# Shaping a minibinder against a LAGLIDADG endonuclease

The binder covers a patch of strands and neighbouring loops on a LAGLIDADG endonuclease from Fusarium, a surface that mixes aromatic, aliphatic and positively charged side chains.

The target sequence, possibly one domain of the protein: MTDFWQARVYDQRNLKGSHEDVHGYKCGNVGSSKFKVNSIHLRSKTFCYLYQKKDCKGSRIYVSRDVNDLHLDTVNSVLCVNNPN

The starting minibinder, 74 residues long: SVRRRAKRLIRSMKKFLRDVANGNYGNTLTRRFKNLMRGFARVMKLFDGYDDQAEDDEVVFLFLAVKEAYEAAQ

Here is the predicted structure of the unmutated complex.
């Protein structure tokens, strides 16, 4: 594998349940009718934007550390990048 | 300012897209793309408290287009 994940989204709170990997410097569509994003784990030196719509569109929130309970109605895409320096 | 940095990045990304479309890059494409990746990360980090969503959206849109154009040119 030539590309390593930058974050993981989980369908349960507290980084539990099933997960989907998010790779850096690309828009990752996440979730489905059977996978609601409820928590997120970030690798070190990572920040992400969590978007309401697919393809990194719509309202978004900034996260720069793990969030054990997102309290979001929907997260359908994620953009993650390396923290500069 | 964040707005000024974002506008400079936008201009650079637009130039990259034009140069790729015109074949005008020689052997510089990877270095230019890596520089844009660093610039993108810096601007996105600065946007974490910034309130101008229109420029945020344009930066994200152009970077994704730059990445697609770079990968297609490999």

All structures here are computed, so every effect on binding is a prediction and none is a measurement. The binder meets the target with its second and third helices. Each trial makes one or more swaps in the working design, the best binder so far, and is compared with it.

## Helix 2 and the target's tyrosines

Trial 1. Binder Met37 rests against target Tyr25. What does Met37→Ile do?

Result: Predicted affinity falls sharply, and the swap is dropped. No reliable bound structure emerges. Both residues are hydrophobic, so shape may be the cause: isoleucine branches next to the backbone and lacks methionine's flexible reach.

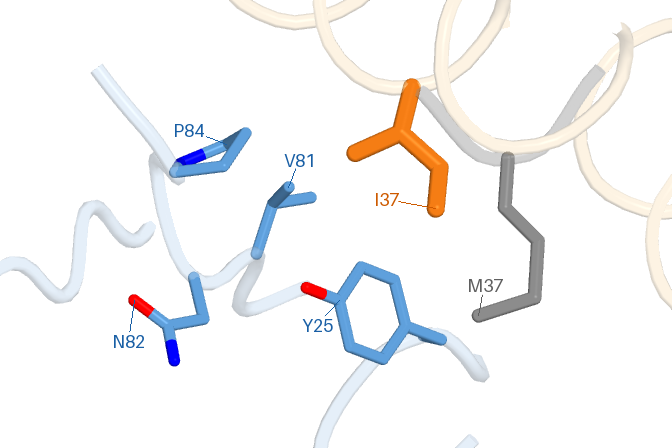
Met37→Ile near target Tyr25, Val81 and Pro84, with the old side chain gray, the new one orange and the target's residues blue. The close-ups each come from a single predicted structure, whose polar contacts are dashed; the text counts only contacts that most of the models share.

Trial 2. Binder Asp48 lies against target Tyr62, and its backbone hydrogen-bonds to target Tyr49. How does Asp48→Ala fare?

Result: Predicted affinity rises sharply, and Ala48 enters the working design. Alanine keeps both contacts, while binder Phe33 and Lys45 gain packing against target Met1 and Tyr62, respectively. A small, helix-friendly residue probably avoids the cost of stripping water from a charge beside an aromatic ring.

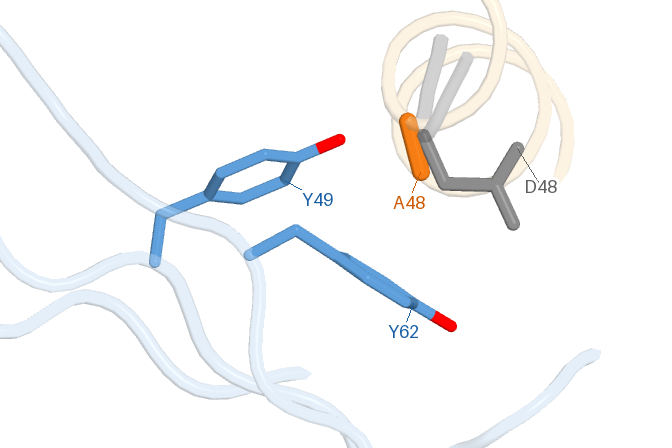
Asp48→Ala beside target Tyr49 and Tyr62.

## Helix 3 and the basic side chains

Trial 3. Binder Leu64 touches target Lys26. What follows from Leu64→His?

Result: Predicted affinity falls, so leucine stays. Histidine packs against target Lys26 and Cys27 and hydrogen-bonds to the latter's backbone, but binder Phe40 loses target Leu79, and binder Asp56 stops packing against target Arg60. Fitting the rigid ring may shift the binder at the expense of other contacts.

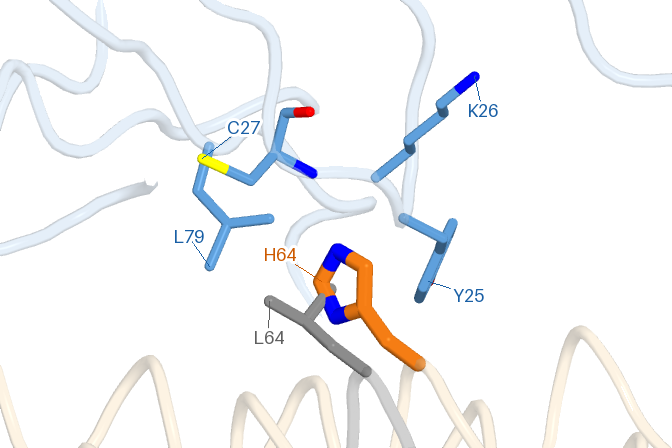
Leu64→His among target Tyr25, Lys26, Cys27 and Leu79.

Trial 4. Binder Asp56 packs and forms a salt bridge with target Arg60, while binder Phe61 has no steady partner. Which way does Asp56→Gln/Phe61→Asp go?

Result: Predicted affinity rises, and both swaps are carried forward. Gln56 hydrogen-bonds to target Arg60 and rests on target Tyr49, Asp61 forms a salt bridge with target Lys57, and binder Gln53 now reaches Arg60. Trading an idle ring for a complementary charge plausibly helps, though this trial cannot separate the swaps.

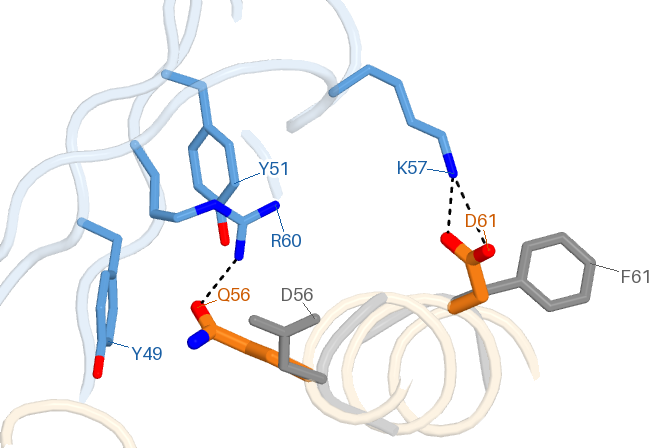
Asp56→Gln/Phe61→Asp with target Tyr49, Tyr51, Lys57 and Arg60.

Trial 5. Binder Leu64 touches target Lys26, and binder Lys67 lies on target Tyr25. What comes of Leu64→Gln/Lys67→Ile?

Result: Predicted affinity holds about level, and the working design stands. Gln64 keeps the Lys26 contact and hydrogen-bonds to the target backbone at Tyr25 and Cys27, while Ile67 covers target Met1, Tyr25 and Lys26. Binder Gln56 also bonds to target Tyr51, and binder Glu71 pairs with target Lys26. The new polar bonds may only repay the cost of displacing water.

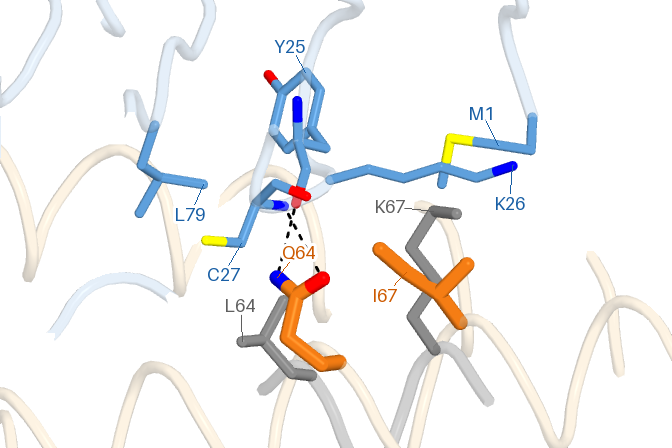
Leu64→Gln/Lys67→Ile near target Met1, Tyr25, Lys26 and Cys27.

Trial 6. Binder Leu64 and Lys67 still meet target Lys26 and Tyr25, while binder Glu55 and Glu68 make no lasting contact. What about Glu55→Leu/Leu64→Gln/Lys67→Ile/Glu68→Ala?

Result: Predicted affinity rises, and all four swaps join the working design. The hydrogen bonds and salt bridge of trial 5 return, and Ile67 rests on target Tyr25 and Lys26. Leu55 and Ala68 distinguish this variant from that one, yet neither engages the target, so contacts do not explain the gain. Removing two glutamates might ease repulsion within an acidic helix.

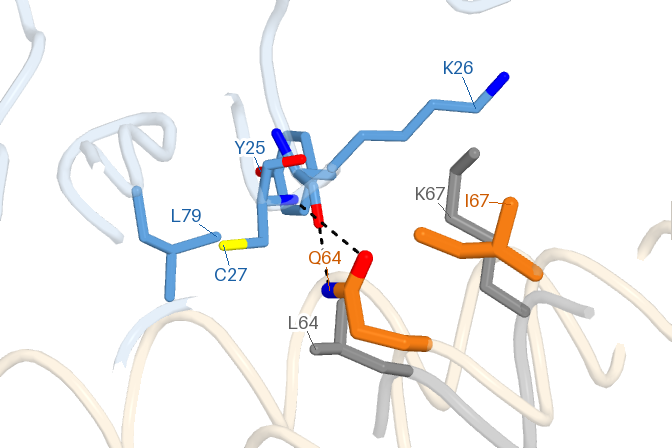
Leu64→Gln/Lys67→Ile with target Tyr25, Lys26, Cys27 and Leu79.

## Both helices across the strands and loops

Trial 7. Binder Ala41 sits on target Val81, and binder Asp57 forms a salt bridge with target Arg60. How does the design respond to Ala41→Leu/Asp57→Phe?

Result: There is a steep fall in predicted affinity, and both swaps are dropped. The binder's placement becomes uncertain. Leucine may crowd a tight spot, and phenylalanine cannot form the salt bridge, so either could be responsible.

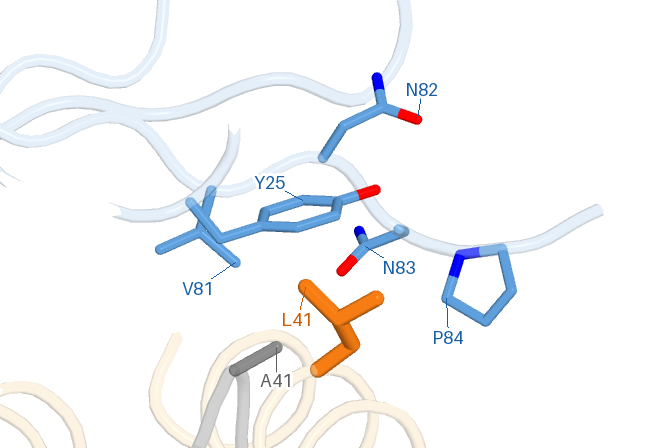
Ala41→Leu near target Tyr25, Val81 and Pro84.

Trial 8. Binder Phe47 grazes target Tyr49, binder Gln53 and Asp57 engage target Arg60, and binder Ile67 lies on target Tyr25 and Lys26. Where does Phe47→Val/Gln53→Met/Asp57→Phe/Ile67→Phe lead?

Result: Predicted affinity falls far, with no dependable bound arrangement, and nothing is kept. Asp57→Phe is shared with trial 7, which makes it a suspect, but neither trial isolates it.

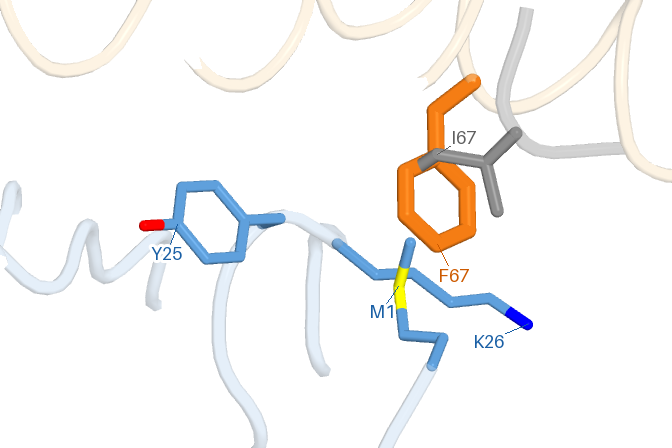
Ile67→Phe beside target Met1, Tyr25 and Lys26.

Trial 9. Binder Gln53 leans on target Arg60, and binder Gln56 hydrogen-bonds to target Tyr51 and Arg60. What is the effect of Gln53→Glu/Gln56→His?

Result: Predicted affinity is essentially unchanged, and the glutamines stay. His56 keeps both hydrogen bonds and packs against target Tyr49, Tyr51 and Arg60. Glu53 only brushes target Gly58 and Arg60, and binder Asp57 loses its salt bridge. Gains and losses may cancel.

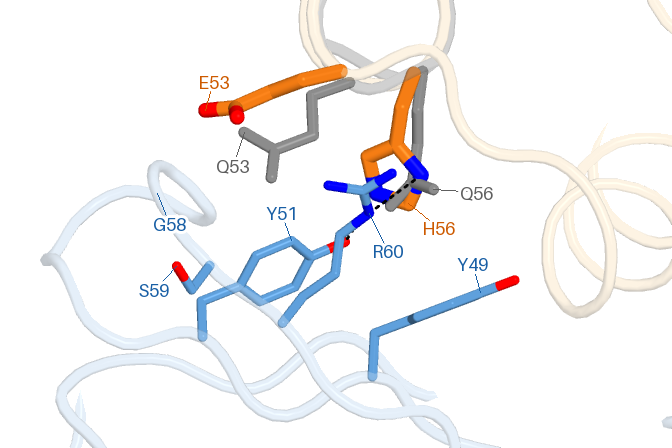
Gln53→Glu/Gln56→His with target Tyr49, Tyr51, Gly58 and Arg60.

Trial 10. Binder Asp61 pairs with target Lys57. What happens with Asp61→Val?

Result: Predicted affinity falls steeply, so aspartate remains. Valine finds no steady partner. Binder Gln53 and Asp57 also let go of target Arg60, and binder Lys45 trades packing on target Tyr62 for Asn83. This single swap suggests that the charge pair helps position much of the binder.

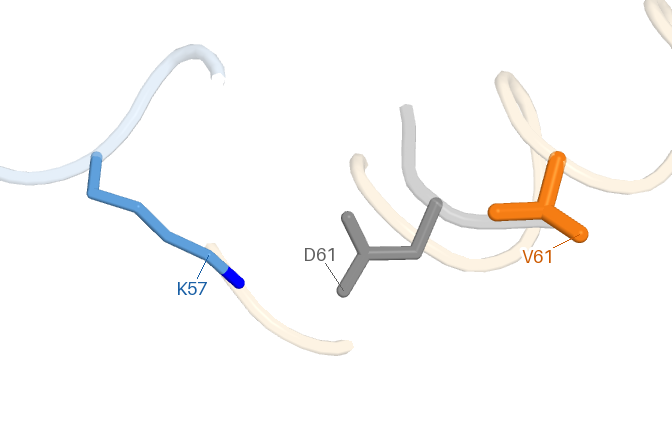
Asp61→Val opposite target Lys57.

Trial 11. Binder Lys45 lies across target Phe47, Tyr62 and Pro84 and hydrogen-bonds to target Asn83, while binder Gln53 touches target Arg60. How does Lys45→Leu/Gln53→Glu compare?

Result: Predicted affinity barely moves, and the working design is retained. Leu45 keeps the same packing partners, suggesting that lysine's hydrocarbon stretch does much of the work here. Glu53 touches target Gly58 and hydrogen-bonds to target Ser59. Target Arg60 exchanges its bonds to binder Gln56 and Asp57 for bonds to the binder's backbone.

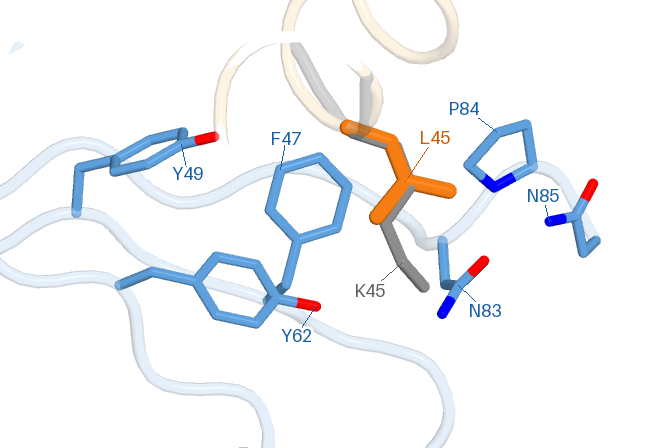
Lys45→Leu among target Phe47, Tyr62, Asn83 and Pro84.

## The aromatic patch and its borders

Trial 12. Binder Met44 packs against target Phe47 and Tyr49, its backbone bonding to the latter, and binder Phe63 meets target Tyr25. What does Met44→Glu/Phe63→Gln bring?

Result: A large fall in predicted affinity rules out the pair, and the binder has no well-defined position. Polar groups probably pay heavily for burial against these rings, although each swap's share is unknown.

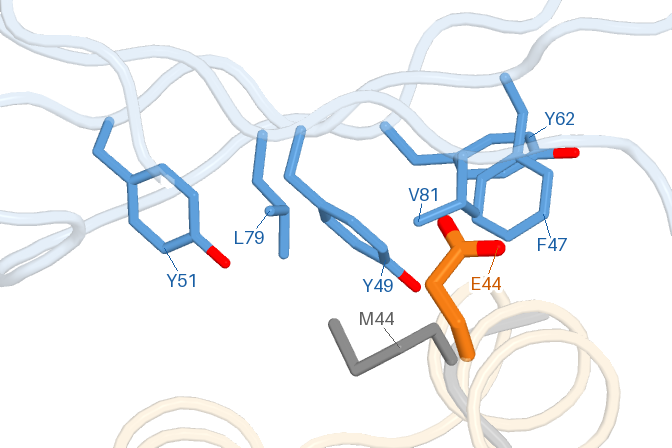
Met44→Glu, with the variant laid onto the earlier design's pose, near target Phe47, Tyr49 and Leu79.

Trial 13. With binder Met44 still against target Phe47 and Tyr49, what does Met44→Ala do?

Result: Predicted affinity falls sharply, and methionine stays. Alanine keeps the backbone hydrogen bond and touches target Phe47 but no longer packs against target Tyr49. Binder Gln53 and Asp57 also lose target Arg60. The position seems to need a side chain long enough to span both rings.

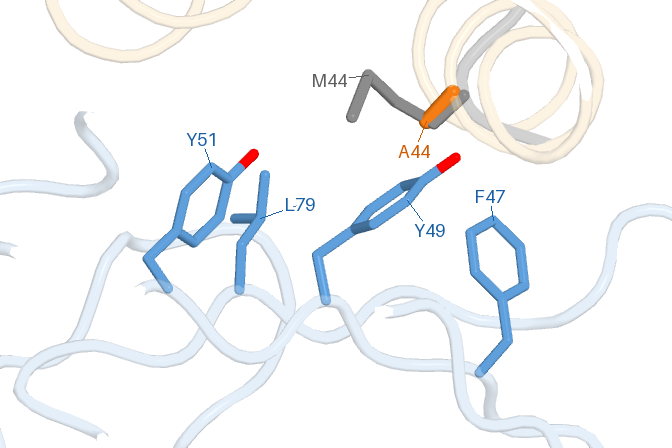
Met44→Ala with target Phe47, Tyr49, Tyr51 and Leu79.

Trial 14. Binder Ala48 contacts target Tyr49 and Tyr62, and binder Gln56 hydrogen-bonds to target Tyr51 and Arg60. How does Ala48→Lys/Gln56→Leu turn out?

Result: Predicted affinity falls, and neither swap is kept. Lys48 preserves alanine's contacts, but Leu56 only skims target Tyr51, Arg60 and Leu79. Along helix 2, Met44 gains packing while Met37, Phe40 and Arg42 lose some. The missing hydrogen bonds, the bulk at position 48, or both may be responsible.

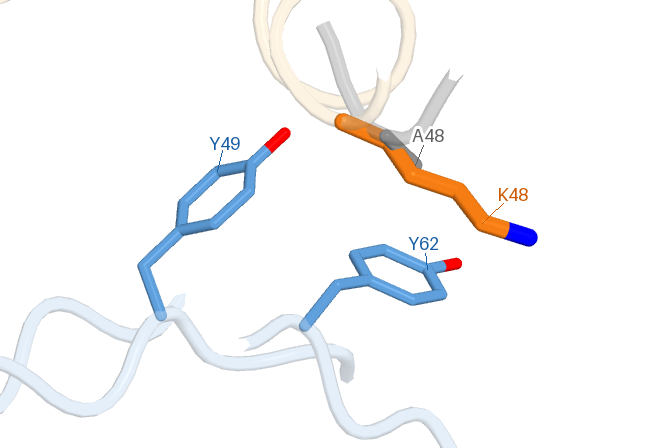
Ala48→Lys beside target Tyr49 and Tyr62.

Trial 15. Binder Phe40 sits among target Tyr25, Leu79 and Val81. What follows from Phe40→Lys?

Result: The fall in predicted affinity is large, and phenylalanine stays. No trustworthy complex is modelled. The likely reason is that lysine puts a charge in a hydrophobic site while failing to fill the ring's space.

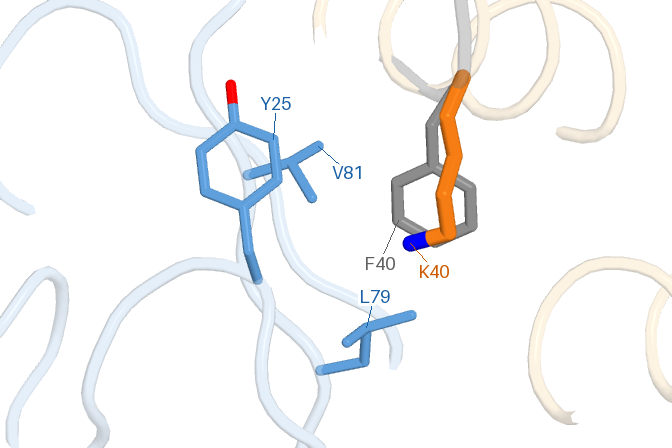
Phe40→Lys, with the variant laid onto the earlier design's pose, near target Tyr25, Leu79 and Val81.

Trial 16. Binder Met37 rests on target Tyr25, and binder Gln56 bonds to target Tyr51 and Arg60. Which way does Met37→Lys/Gln56→His go?

Result: Predicted affinity stays about the same, and the working design stands. Lys37 still touches Tyr25, and His56 bonds and packs as in trial 9. Binder Gln53 moves to the backbone of target Gly58, and binder Asp57 loses its salt bridge. Lysine's long, unbranched chain may imitate methionine as isoleucine cannot.

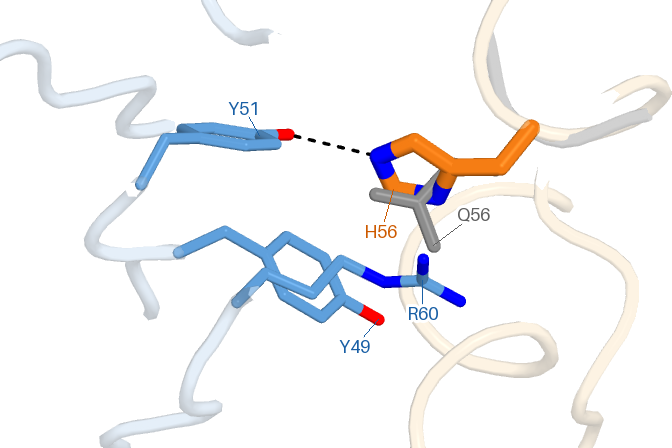
Gln56→His with target Tyr49, Tyr51 and Arg60.

Trial 17. Binder Phe33 grazes target Met1, and binder Ala41 sits on target Val81. Binder Gln56 bonds to target Tyr51 and Arg60, and binder Glu71 pairs with target Lys26. What comes of Phe33→Ile/Ala41→Ile/Gln56→Val/Glu71→Phe?

Result: Predicted affinity falls, and the set is discarded. On the target, Ile33 still grazes Met1, Ile41 reaches Tyr25 as well as Val81, Val56 touches Arg60, and Phe71 meets Met1. The polar bonds from positions 56 and 71 vanish, and binder Phe40, Arg42 and Lys45 lose some packing. The new hydrophobic contacts apparently do not make up for these losses.

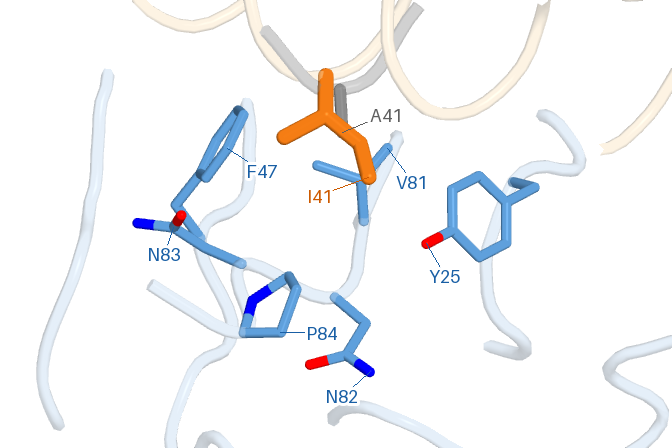
Ala41→Ile near target Tyr25, Phe47, Val81 and Pro84.

Trial 18. Binder Lys45 contacts target Phe47, Tyr62, Asn83 and Pro84, and binder Ala48 meets target Tyr49 and Tyr62. Binder Tyr70 has no steady partner, and binder Glu71 pairs with target Lys26. How does Lys45→Ile/Ala48→Leu/Tyr70→Lys/Glu71→Leu fare?

Result: Predicted affinity falls steeply, and none of the swaps is adopted. Ile45 and Leu48 still pack but lose their hydrogen bonds to target Asn83 and Tyr49, while Lys70 and Leu71 make no lasting contact. Binder Gln56 loses its bond to target Tyr51, and binder Asp57 its salt bridge. Crowding and lost polar bonds may both contribute, but no single swap can be blamed.

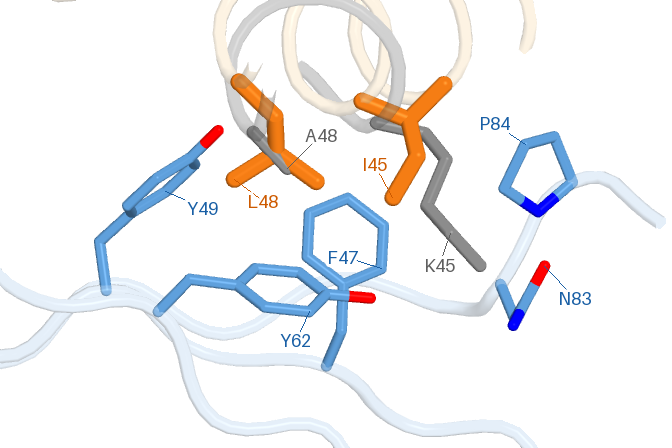
Lys45→Ile/Ala48→Leu with target Phe47, Tyr49, Tyr62, Asn83 and Pro84.

## The whole interface

The best design is that of trial 6, with predicted affinity far above the start and a confidently modelled interface. It carries Asp48→Ala/Glu55→Leu/Asp56→Gln/Phe61→Asp/Leu64→Gln/Lys67→Ile/Glu68→Ala.

Its sequence: SVRRRAKRLIRSMKKFLRDVANGNYGNTLTRRFKNLMRGFARVMKLFAGYDDQALQDEVVDLFQAVIAAYEAAQ

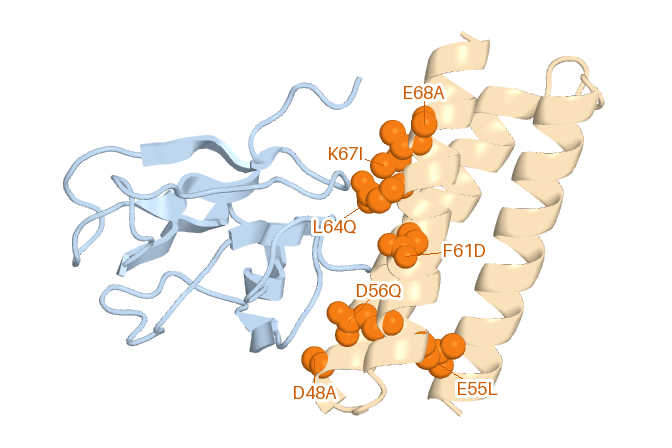
The final complex, with the target pale blue, the binder pale orange and the side chains that differ from the start as orange spheres.

On helix 2, the predictions favor a fitted hydrophobic face. Binder Phe40 sits among target Tyr25, Leu79 and Val81, binder Met44 spans target Phe47 and Tyr49, and a small, neutral residue at binder position 48 meets target Tyr62. Binder position 37 seems to prefer a long, unbranched chain, while 45 accepts lysine or leucine.

On helix 3, they favor polar partners for the target's charges and exposed backbone. The clearest case is binder Asp61 opposite target Lys57. Combined swaps give less direct support to binder Asp57 and Glu71 facing target Arg60 and Lys26, to glutamine or histidine at binder position 56, and to binder Gln64 and Ile67 along the target's Tyr25 loop.

The predictions disfavor a charge at binder position 40, shortening at 44, branching near the backbone at 37 and loss of the acid at 61. Less certainly, they also disfavor added bulk at 41 or 48, polar replacements at 44 and 63, and hydrophobic residues at 56, 57 or 71.